The target is the protein SlyX from Clostridium neonatale.

Target sequence: MAYNADILESITKLSIEFNNKLDNLYFELNSVKQSISVLNNKLSDTAASIDNTINKINNIIKDTDEFNKSNLSPQELYMLSSDLKFLVHKMQESEKYLFDLKYFNEHHK

Starting binder sequence: MKSIKGITKEADERKQQFIEHIKGANPAAEKLAKLIEKQEKKDGKTKKSEKHLKELEEAIEANRKILKELEAL

Computed backbone of the complex, before any changes:
Amino acid sequence: MAYNADILESITKLSIEFNNKLDNLYFELNSVKQSISVLNNKLSDTAASIDNTINKINNIIKDTDEFNKSNLSPQELYMLSSDLKFLVHKMQESEKYLFDLKYFNEHHK
Amino acid sequence: MKSIKGITKEADERKQQFIEHIKGANPAAEKLAKLIEKQEKKDGKTKKSEKHLKELEEAIEANRKILKELEAL
């Protein structure tokens, strides 16, 4: 009799402690999910702004092609081309990281 | 499966990477603006050169605003 009552009391106490730990994990997970969602939206805005910058630079260069040929030194053109290449690389990395966050958000709901 | 602490750290690292990416966007735009200004000193201002400089300045300012927003997160 007494041993069975002690065992039941111990199981009940462990159940309460376990449920409290689950509740805390649930709240922490939801907080992380919301933070990631906000961040993902801001990273999307960031990628769009960088893309807009790249597009404007490319359009200006196309619009001034005769200007560039007659007024830019080979070194200046090479350095601008190098800077754009680097910016394109950064944009590709930004898009990759957005996909990684989106994948996590979709698969850990 | 990653822990919640591991996921939070990874998210912060990605935020910092995007901060560096947006900081990197303006140097190319600023360099092109400088080249256009150099041409303006040589050949004078045109409607086209003024339009291009305005577009670059607007892009630069938009990027600075987003950077401030990212840093506030």
């Amino acid at each position: 009799m007494a041993y069975n009552a002690d065992i039941l009391e111990s199981i009940t106490k462990l159940s309460i402690e376990f449920n409290n730990k689950l509740d805390n994990l649930y709240f922490e997970l939801n907080s992380v999910k919301q933070s990631i969602s906000v961040l993902n939206n801001k990273l999307s805005d960031t990628a769009a702004s960088i893309d807009n910058t790249i597009n404007k630079i490319n359009n200006i260069i196309k619009d001034t092609d005769e200007f560039n040929k007659s007024n830019l030194s080979p070194q200046e053109l090479y350095m601008l081309s190098s800077d754009l290449k680097f910016l394109v690389h950064k944009m590709q990395e930004s898009e990759k990281y957005l996909f990684d966050l989106k994948y996590f958000n979709e698969h850990h709901k | 499966m990653k822990s919640i602490k591991g996921i939070t750290k990874e998210a912060d690292e990605r935020k910092q990477q995007f901060i560096e990416h947006i900081k990197g966007a303006n140097p190319a735009a600023e360099k092109l603006a400088k080249l256009i200004e150099k041409q303006e000193k040589k050949d004078g201002k045109t409607k086209k050169s003024e339009k291009h400089l305005k577009e670059l300045e607007e892009a630069i300012e938009a990027n600075r605003k987003i950077l401030k927003e990212l840093e506030a997160l």

All structures and outcomes described here are computed predictions, and none has been checked by measurement.

## Mutant 1: L56I

L56I ranks far worse than the starting design, which remains the current lead. Leu56, in the binder's second helix, rests against target Ile60, but with isoleucine there the binder cannot be placed reliably on the target. The two residues are equal in size and both hydrophobic, so shape may be the issue: isoleucine branches nearer the backbone, packs differently and is less at home in a helix.

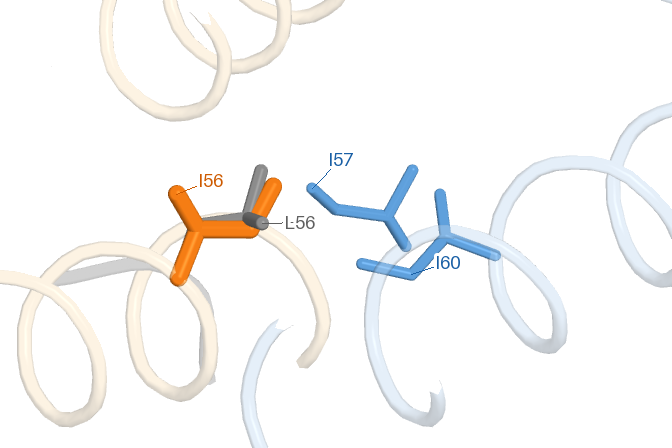
L56I overlaid on the earlier pose, with the old side chain in gray, the new one in orange, and target Ile57 and Ile60 in blue. Each close-up shows one of several predicted models, with close polar atoms joined by dashes; the text counts only contacts that most of the models share.

## Mutant 2: F18Y

With F18Y, computed binding goes up. In the binder's first helix, Tyr18 keeps the contacts that phenylalanine makes with target Leu43, Thr46 and Ser94. Elsewhere, binder Ile4, Ala11 and Ala25 gain contacts with target Val32, Leu101 and Ile50, respectively. Tyrosine preserves the aromatic ring and adds a hydroxyl, which may suit this partly polar patch. No new hydrogen bond appears, however, so the benefit could come from a small resettling of the helix. This mutant becomes the current lead.

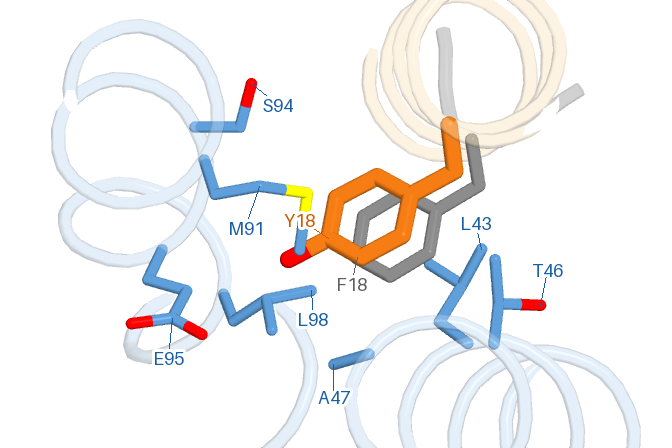
F18Y among target residues including Leu43, Thr46, Met91 and Ser94.

## Mutant 3: A28I, L35H, K48H, E55Q

The combination of A28I, L35H, K48H and E55Q is predicted to be strongly deleterious and is dropped. In the current lead, binder Leu35 meets target Leu72 and Glu76, and binder Lys48 meets target Asp63, while binder Ala28 and Glu55 only graze the surface. Histidine may be a poor substitute for a hydrophobic leucine or a charged lysine, but the mutant has no dependable bound structure in which to check this.

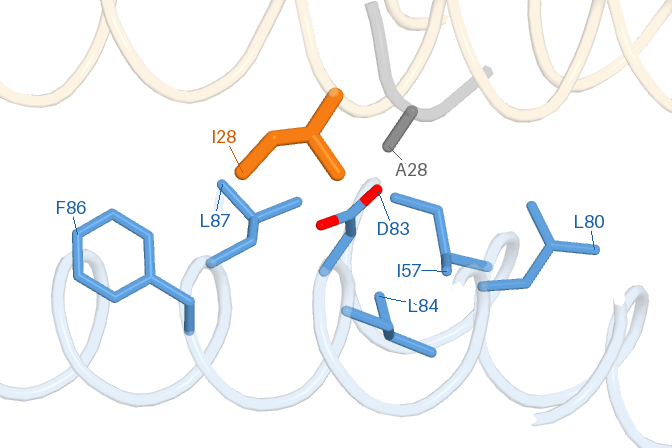
A28I near target Ile57, Leu80, Asp83 and Leu84.

## Mutant 4: A28F, L56Y, N63K, L70Y

Carrying A28F, L56Y, N63K and L70Y, this mutant badly underperforms the current lead in silico and is set aside. Its position on the target is uncertain. Before mutation, binder Asn63 hydrogen-bonds to target Ser49 and Thr53, binder Leu56 touches target Ile60, and binder Leu70 lies against target Lys42 and Thr46. The new aromatic rings may crowd the interface, and lysine is unlikely to reproduce the bonding geometry of a short amide.

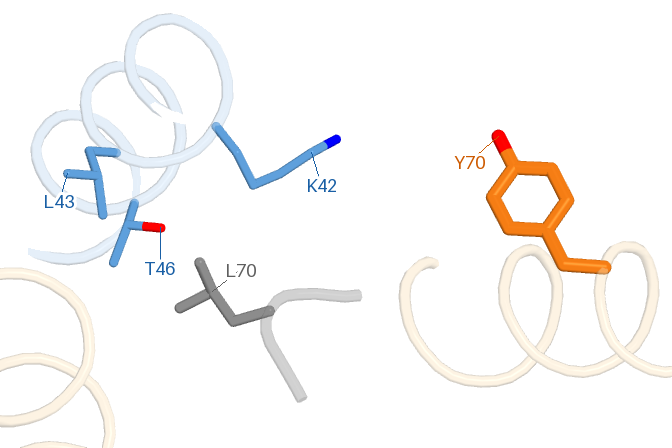
L70Y overlaid on the earlier pose beside target Lys42, Leu43 and Thr46.

## Mutant 5: R14Q, I22M, I66V, L70N

Computed binding goes down sharply with R14Q, I22M, I66V and L70N, so the current lead stands. There, binder Arg14 lies along target Tyr97 and Leu101, while binder Ile22, Ile66 and Leu70 gather around target Thr46 from both helices. The mutant yields no trustworthy complex. Reshaping that hydrophobic cluster and putting a polar asparagine into it is a plausible cause, although the individual effects cannot be separated.

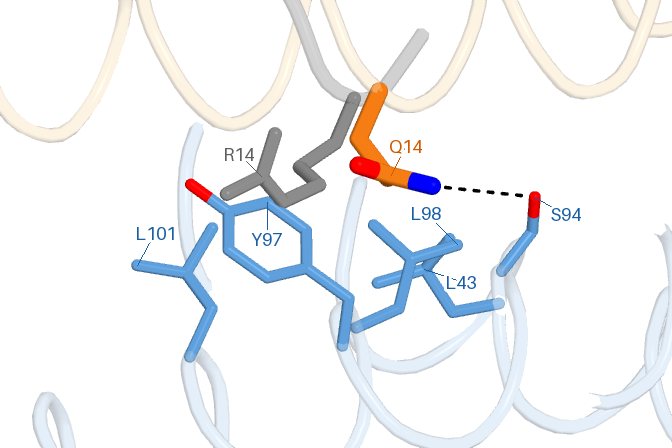
R14Q near target Leu43, Ser94, Tyr97, Leu98 and Leu101.

## Mutant 6: I22Y

I22Y alone is far inferior to the current lead by the score and is not kept. Ile22, in the binder's first helix, fits against target Thr46 and Ile50, and the tyrosine mutant has no well-defined binding mode. The likely problem is a lack of room for the ring. Tyrosine helps one turn away at binder position 18, but there it replaces a residue of almost the same shape.

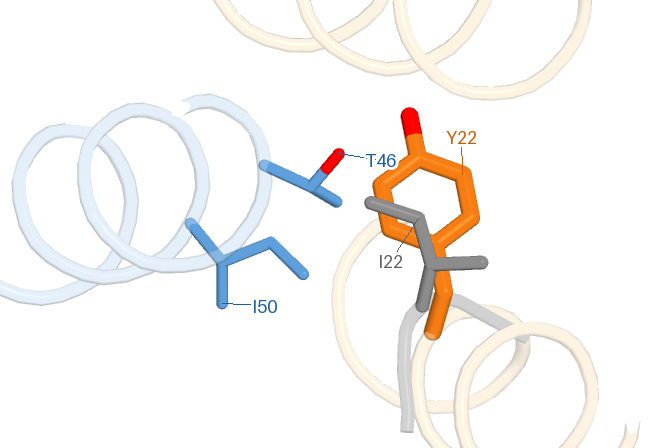
I22Y beside target Thr46 and Ile50.

## Mutant 7: I4K, R14L, A28L, E71K

Together, I4K, R14L, A28L and E71K rank far better, and all four join F18Y in the current lead. Binder Arg14 contacts target Tyr97 and Leu101, whereas its replacement, Leu14, nestles among target Leu43, Ser94, Tyr97 and Leu98. Farther along the first helix, binder Ala28 hardly reaches the surface, but Leu28 settles against target Leu80, Asp83 and Leu84.

Binder Lys4 keeps the contact with target Val32 but gives up target Leu29, and binder position 71 makes no lasting contact before or after. Binder Tyr18 picks up target Ala47, binder Leu70 trades target Thr46 for Leu43, and binder Ala25 eases off target Ile50. Better filling of leucine-rich target patches by the new leucines is an attractive explanation, but no mutation here is tested alone.

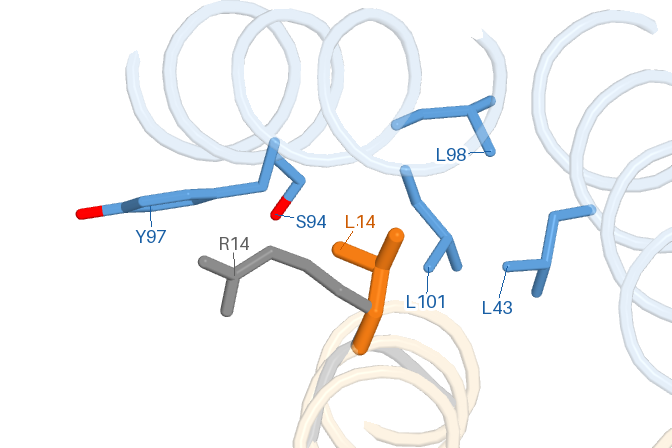
R14L among target Leu43, Ser94, Tyr97, Leu98 and Leu101.

## Mutant 8: K2E, K4L, L35R, E55M

K2E, K4L, L35R and E55M are jointly predicted to be highly deleterious, leaving the current lead in place. Near the binder's N-terminus, Lys2 and Lys4 ordinarily touch target Phe104 and Val32, respectively, while binder Leu35 leans on target Glu76. An arginine near that glutamate might seem to promise a salt bridge, yet no credible bound arrangement emerges. The contacts do not reveal which mutation is responsible.

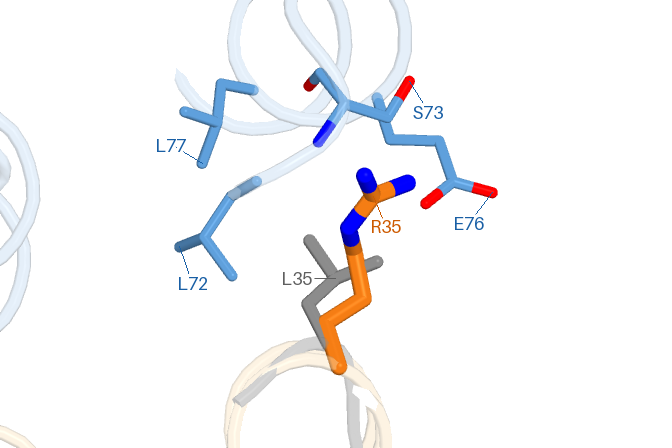
L35R overlaid on the earlier pose near target Leu72, Ser73, Glu76 and Leu77.

## Mutant 9: L70A

With L70A, computed binding goes down steeply, and the current lead keeps its leucine. Leu70, near the end of the binder's second helix, presses against target Lys42 and Leu43. Alanine retains only a faint touch on that lysine. Because this is a single mutation, the inference is fairly direct: the position seems to need enough nonpolar reach to cover the target's leucine and the hydrocarbon stem of its lysine.

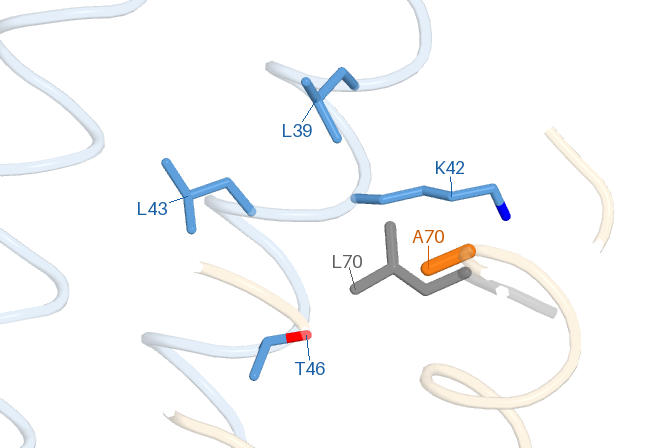
L70A near target Leu39, Lys42, Leu43 and Thr46.

## Mutant 10: A11R, I36Y, K48Y, L70Q

The mutant with A11R, I36Y, K48Y and L70Q ranks much worse than the current lead and is discarded. Its docking is unresolved, so only the old contacts offer clues. Binder Ala11 sits against target Leu101, where arginine may not fit, and binder Ile36 merely skims target Ile60 and Leu72. K48Y removes the charge needed for a salt bridge to target Asp63, while L70Q makes the side chain facing target Leu43 polar.

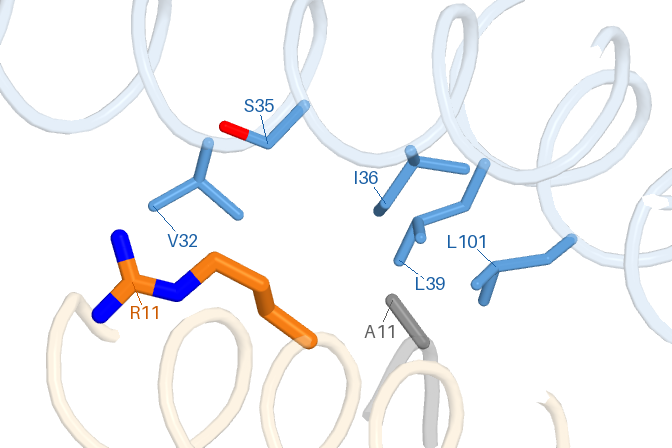
A11R near target Val32, Ser35, Ile36, Leu39 and Leu101.

## Mutant 11: L14R, H21L, I22V, L73I

By the score, the set L14R, H21L, I22V and L73I is greatly inferior, and the current lead is unchanged. Restored binder Arg14 touches target Tyr97 but loses the leucine's contacts with target Leu43, Ser94 and Leu98. Binder Leu21 still meets target Lys90 and Met91 and adds Leu87, but cannot make histidine's hydrogen bonds to target Ser94 and the Lys90 backbone.

The shorter binder Val22 keeps target Ile50 and loses Thr46, and binder Tyr18 parts from target Met91. Binder Ile73 preserves the contacts with target Leu39 and Lys42. The losses cluster on the first helix, suggesting that thinner packing and missing hydrogen bonds there both contribute.

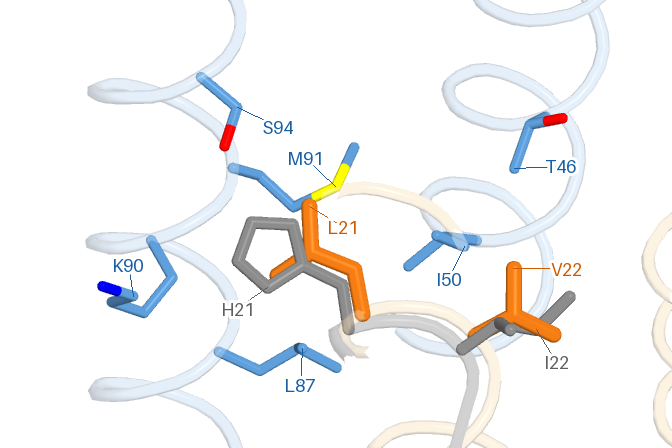
H21L and I22V with target Thr46, Ile50, Leu87, Lys90, Met91 and Ser94.

## Mutant 12: H21V, A29Y, L32V, L56I

In silico, the combination of H21V, A29Y, L32V and L56I underperforms the current lead by a wide margin and goes no further. No reliable complex is predicted. Valine cannot supply the side-chain hydrogen bonds of binder His21, and it has less reach than binder Leu32, which spans target Ile57, Ile60 and Leu80. A29Y adds bulk near target Thr53 and Ile57. Since L56I is already damaging alone in the starting design, this result says little about the other mutations.

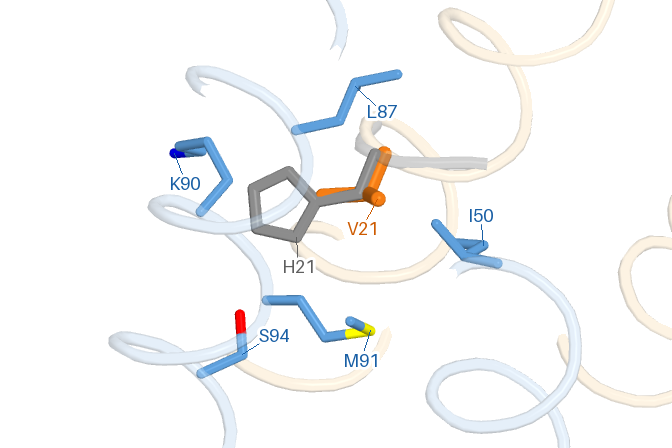
H21V near target Ile50, Leu87, Lys90, Met91 and Ser94.

## Mutant 13: K48R

K48R is predicted to be neutral, and the current lead retains lysine. In the binder's second helix, either residue forms a salt bridge with target Asp63. Arginine shifts the accompanying packing from that aspartate to target Phe67. This suggests that the position tolerates a change of shape when the positive charge is preserved.

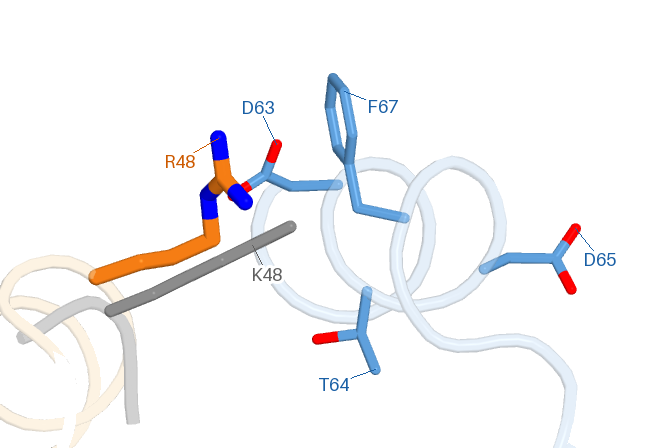
K48R beside target Asp63, Thr64, Asp65 and Phe67.

## Mutant 14: I7F, Q17S, H21Q, Q39V

When I7F, Q17S, H21Q and Q39V are combined, computed binding goes far down, and none is carried forward. Binder Phe7 meets target Ser35 and Leu39 in place of Ile36 and Leu101. Binder Val39 loses the glutamine's contacts with target Asn71 and Leu72 and only brushes target Ser70.

Binder Ser17 and Gln21 both still hydrogen-bond to target Ser94, but the bond to the target's Lys90 backbone disappears, as does packing on target Met91 by binder positions 18 and 21. Binder Glu69 and Leu70 also stop packing against target Lys42. New contacts from binder Tyr18 and Leu70 to target Ile50 and Thr46, respectively, apparently do not compensate.

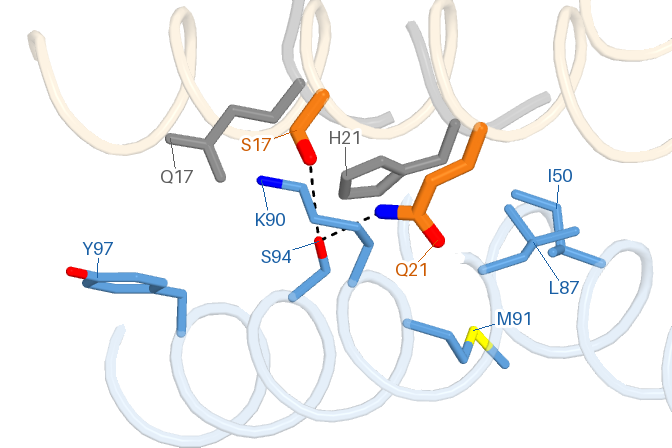
H21Q and Q17S near target Leu87, Lys90, Met91, Ser94 and Tyr97.

## Mutant 15: I22N, A25I, L35F, N63D

This mutant, with I22N, A25I, L35F and N63D, ranks far worse than the current lead and is rejected. The larger side chains do find partners: binder Ile25 reaches target Leu87, and binder Phe35 exchanges target Glu76 for Thr64 and Leu72. However, binder Asn22 loses target Thr46 and scarcely reaches Ile50, while binder Asp63 drops the hydrogen bonds to target Ser49 and Thr53. Unlike asparagine, a charged aspartate has no side-chain donor, which may explain that loss. Some packing on target Leu80, Leu72 and Lys42 is also lost elsewhere, so the disruption looks widespread.

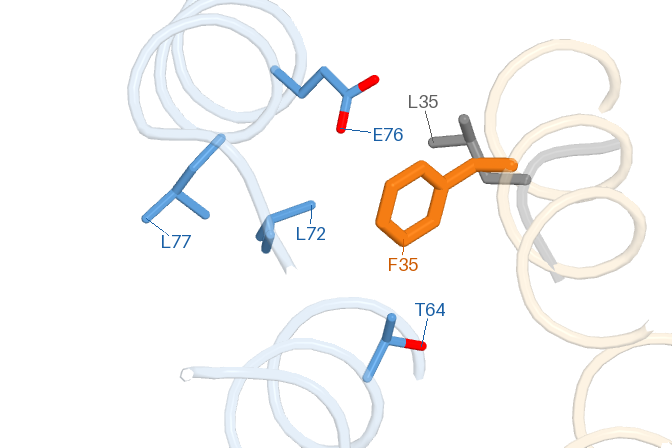
L35F near target Thr64, Leu72, Glu76 and Leu77.

## Mutant 16: L35I

L35I ranks about level with the current lead and is not adopted. In the binder's first helix, Ile35 keeps the contact with target Glu76 and adds target Leu72 and Leu77, while binder Lys38 gains a salt bridge to the same glutamate. The contacts do not explain why these additions bring no advantage. The same swap is very costly at binder position 56, so how conservative a mutation is depends on its surroundings.

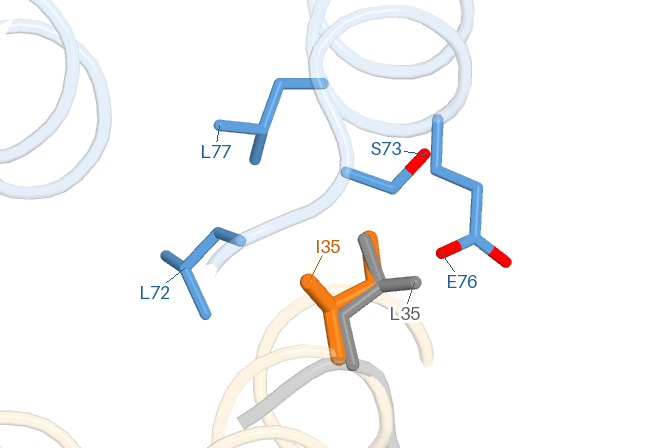
L35I near target Leu72, Ser73, Glu76 and Leu77.

## What the predictions favor

The best design overall is mutant 7, which carries I4K, R14L, F18Y, A28L and E71K and ranks far better than the starting binder.

Final binder sequence: MKSKKGITKEADELKQQYIEHIKGANPLAEKLAKLIEKQEKKDGKTKKSEKHLKELEEAIEANRKILKELKAL

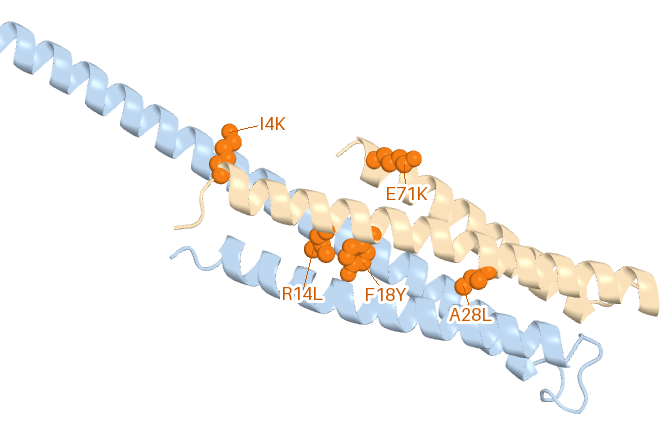
The final complex, with the target in pale blue, the binder in pale orange and the side chains that differ from the start as orange spheres.

The predictions favor a binder whose first helix lays well-fitted hydrophobic side chains along SlyX. Binder Tyr18 is preferred to phenylalanine against target Leu43, Thr46 and Ser94, and the compact binder Ile22 suits target Thr46 and Ile50. Binder Leu14 and Leu28 cover the patches around target Leu98 and Leu84, though their benefit is seen only as part of a group, and binder Leu32 extends the packing to target Ile57 and Ile60. On the second helix, single mutations support binder Leu56 against target Ile60 and binder Leu70 against target Lys42 and Leu43.

The modelled polar contacts call for matching partners: binder His21 for target Ser94 and the Lys90 backbone, binder Asn63 for target Ser49 and Thr53, and lysine or arginine at binder position 48 for target Asp63. Binder Lys31 and Glu69 form salt bridges with target Asp83 and Lys42, respectively, but their importance is untested. Binder position 35 accepts leucine or isoleucine.

The clearest things to avoid in the binder are a bulky ring at position 22, isoleucine at 56 and truncation at 70. Combinations that replace its His21 or Asn63 also fare poorly, even when they add hydrophobic contacts. Overall, the predictions favor filling the target's nonpolar patches while keeping these hydrogen bonds and close fits intact.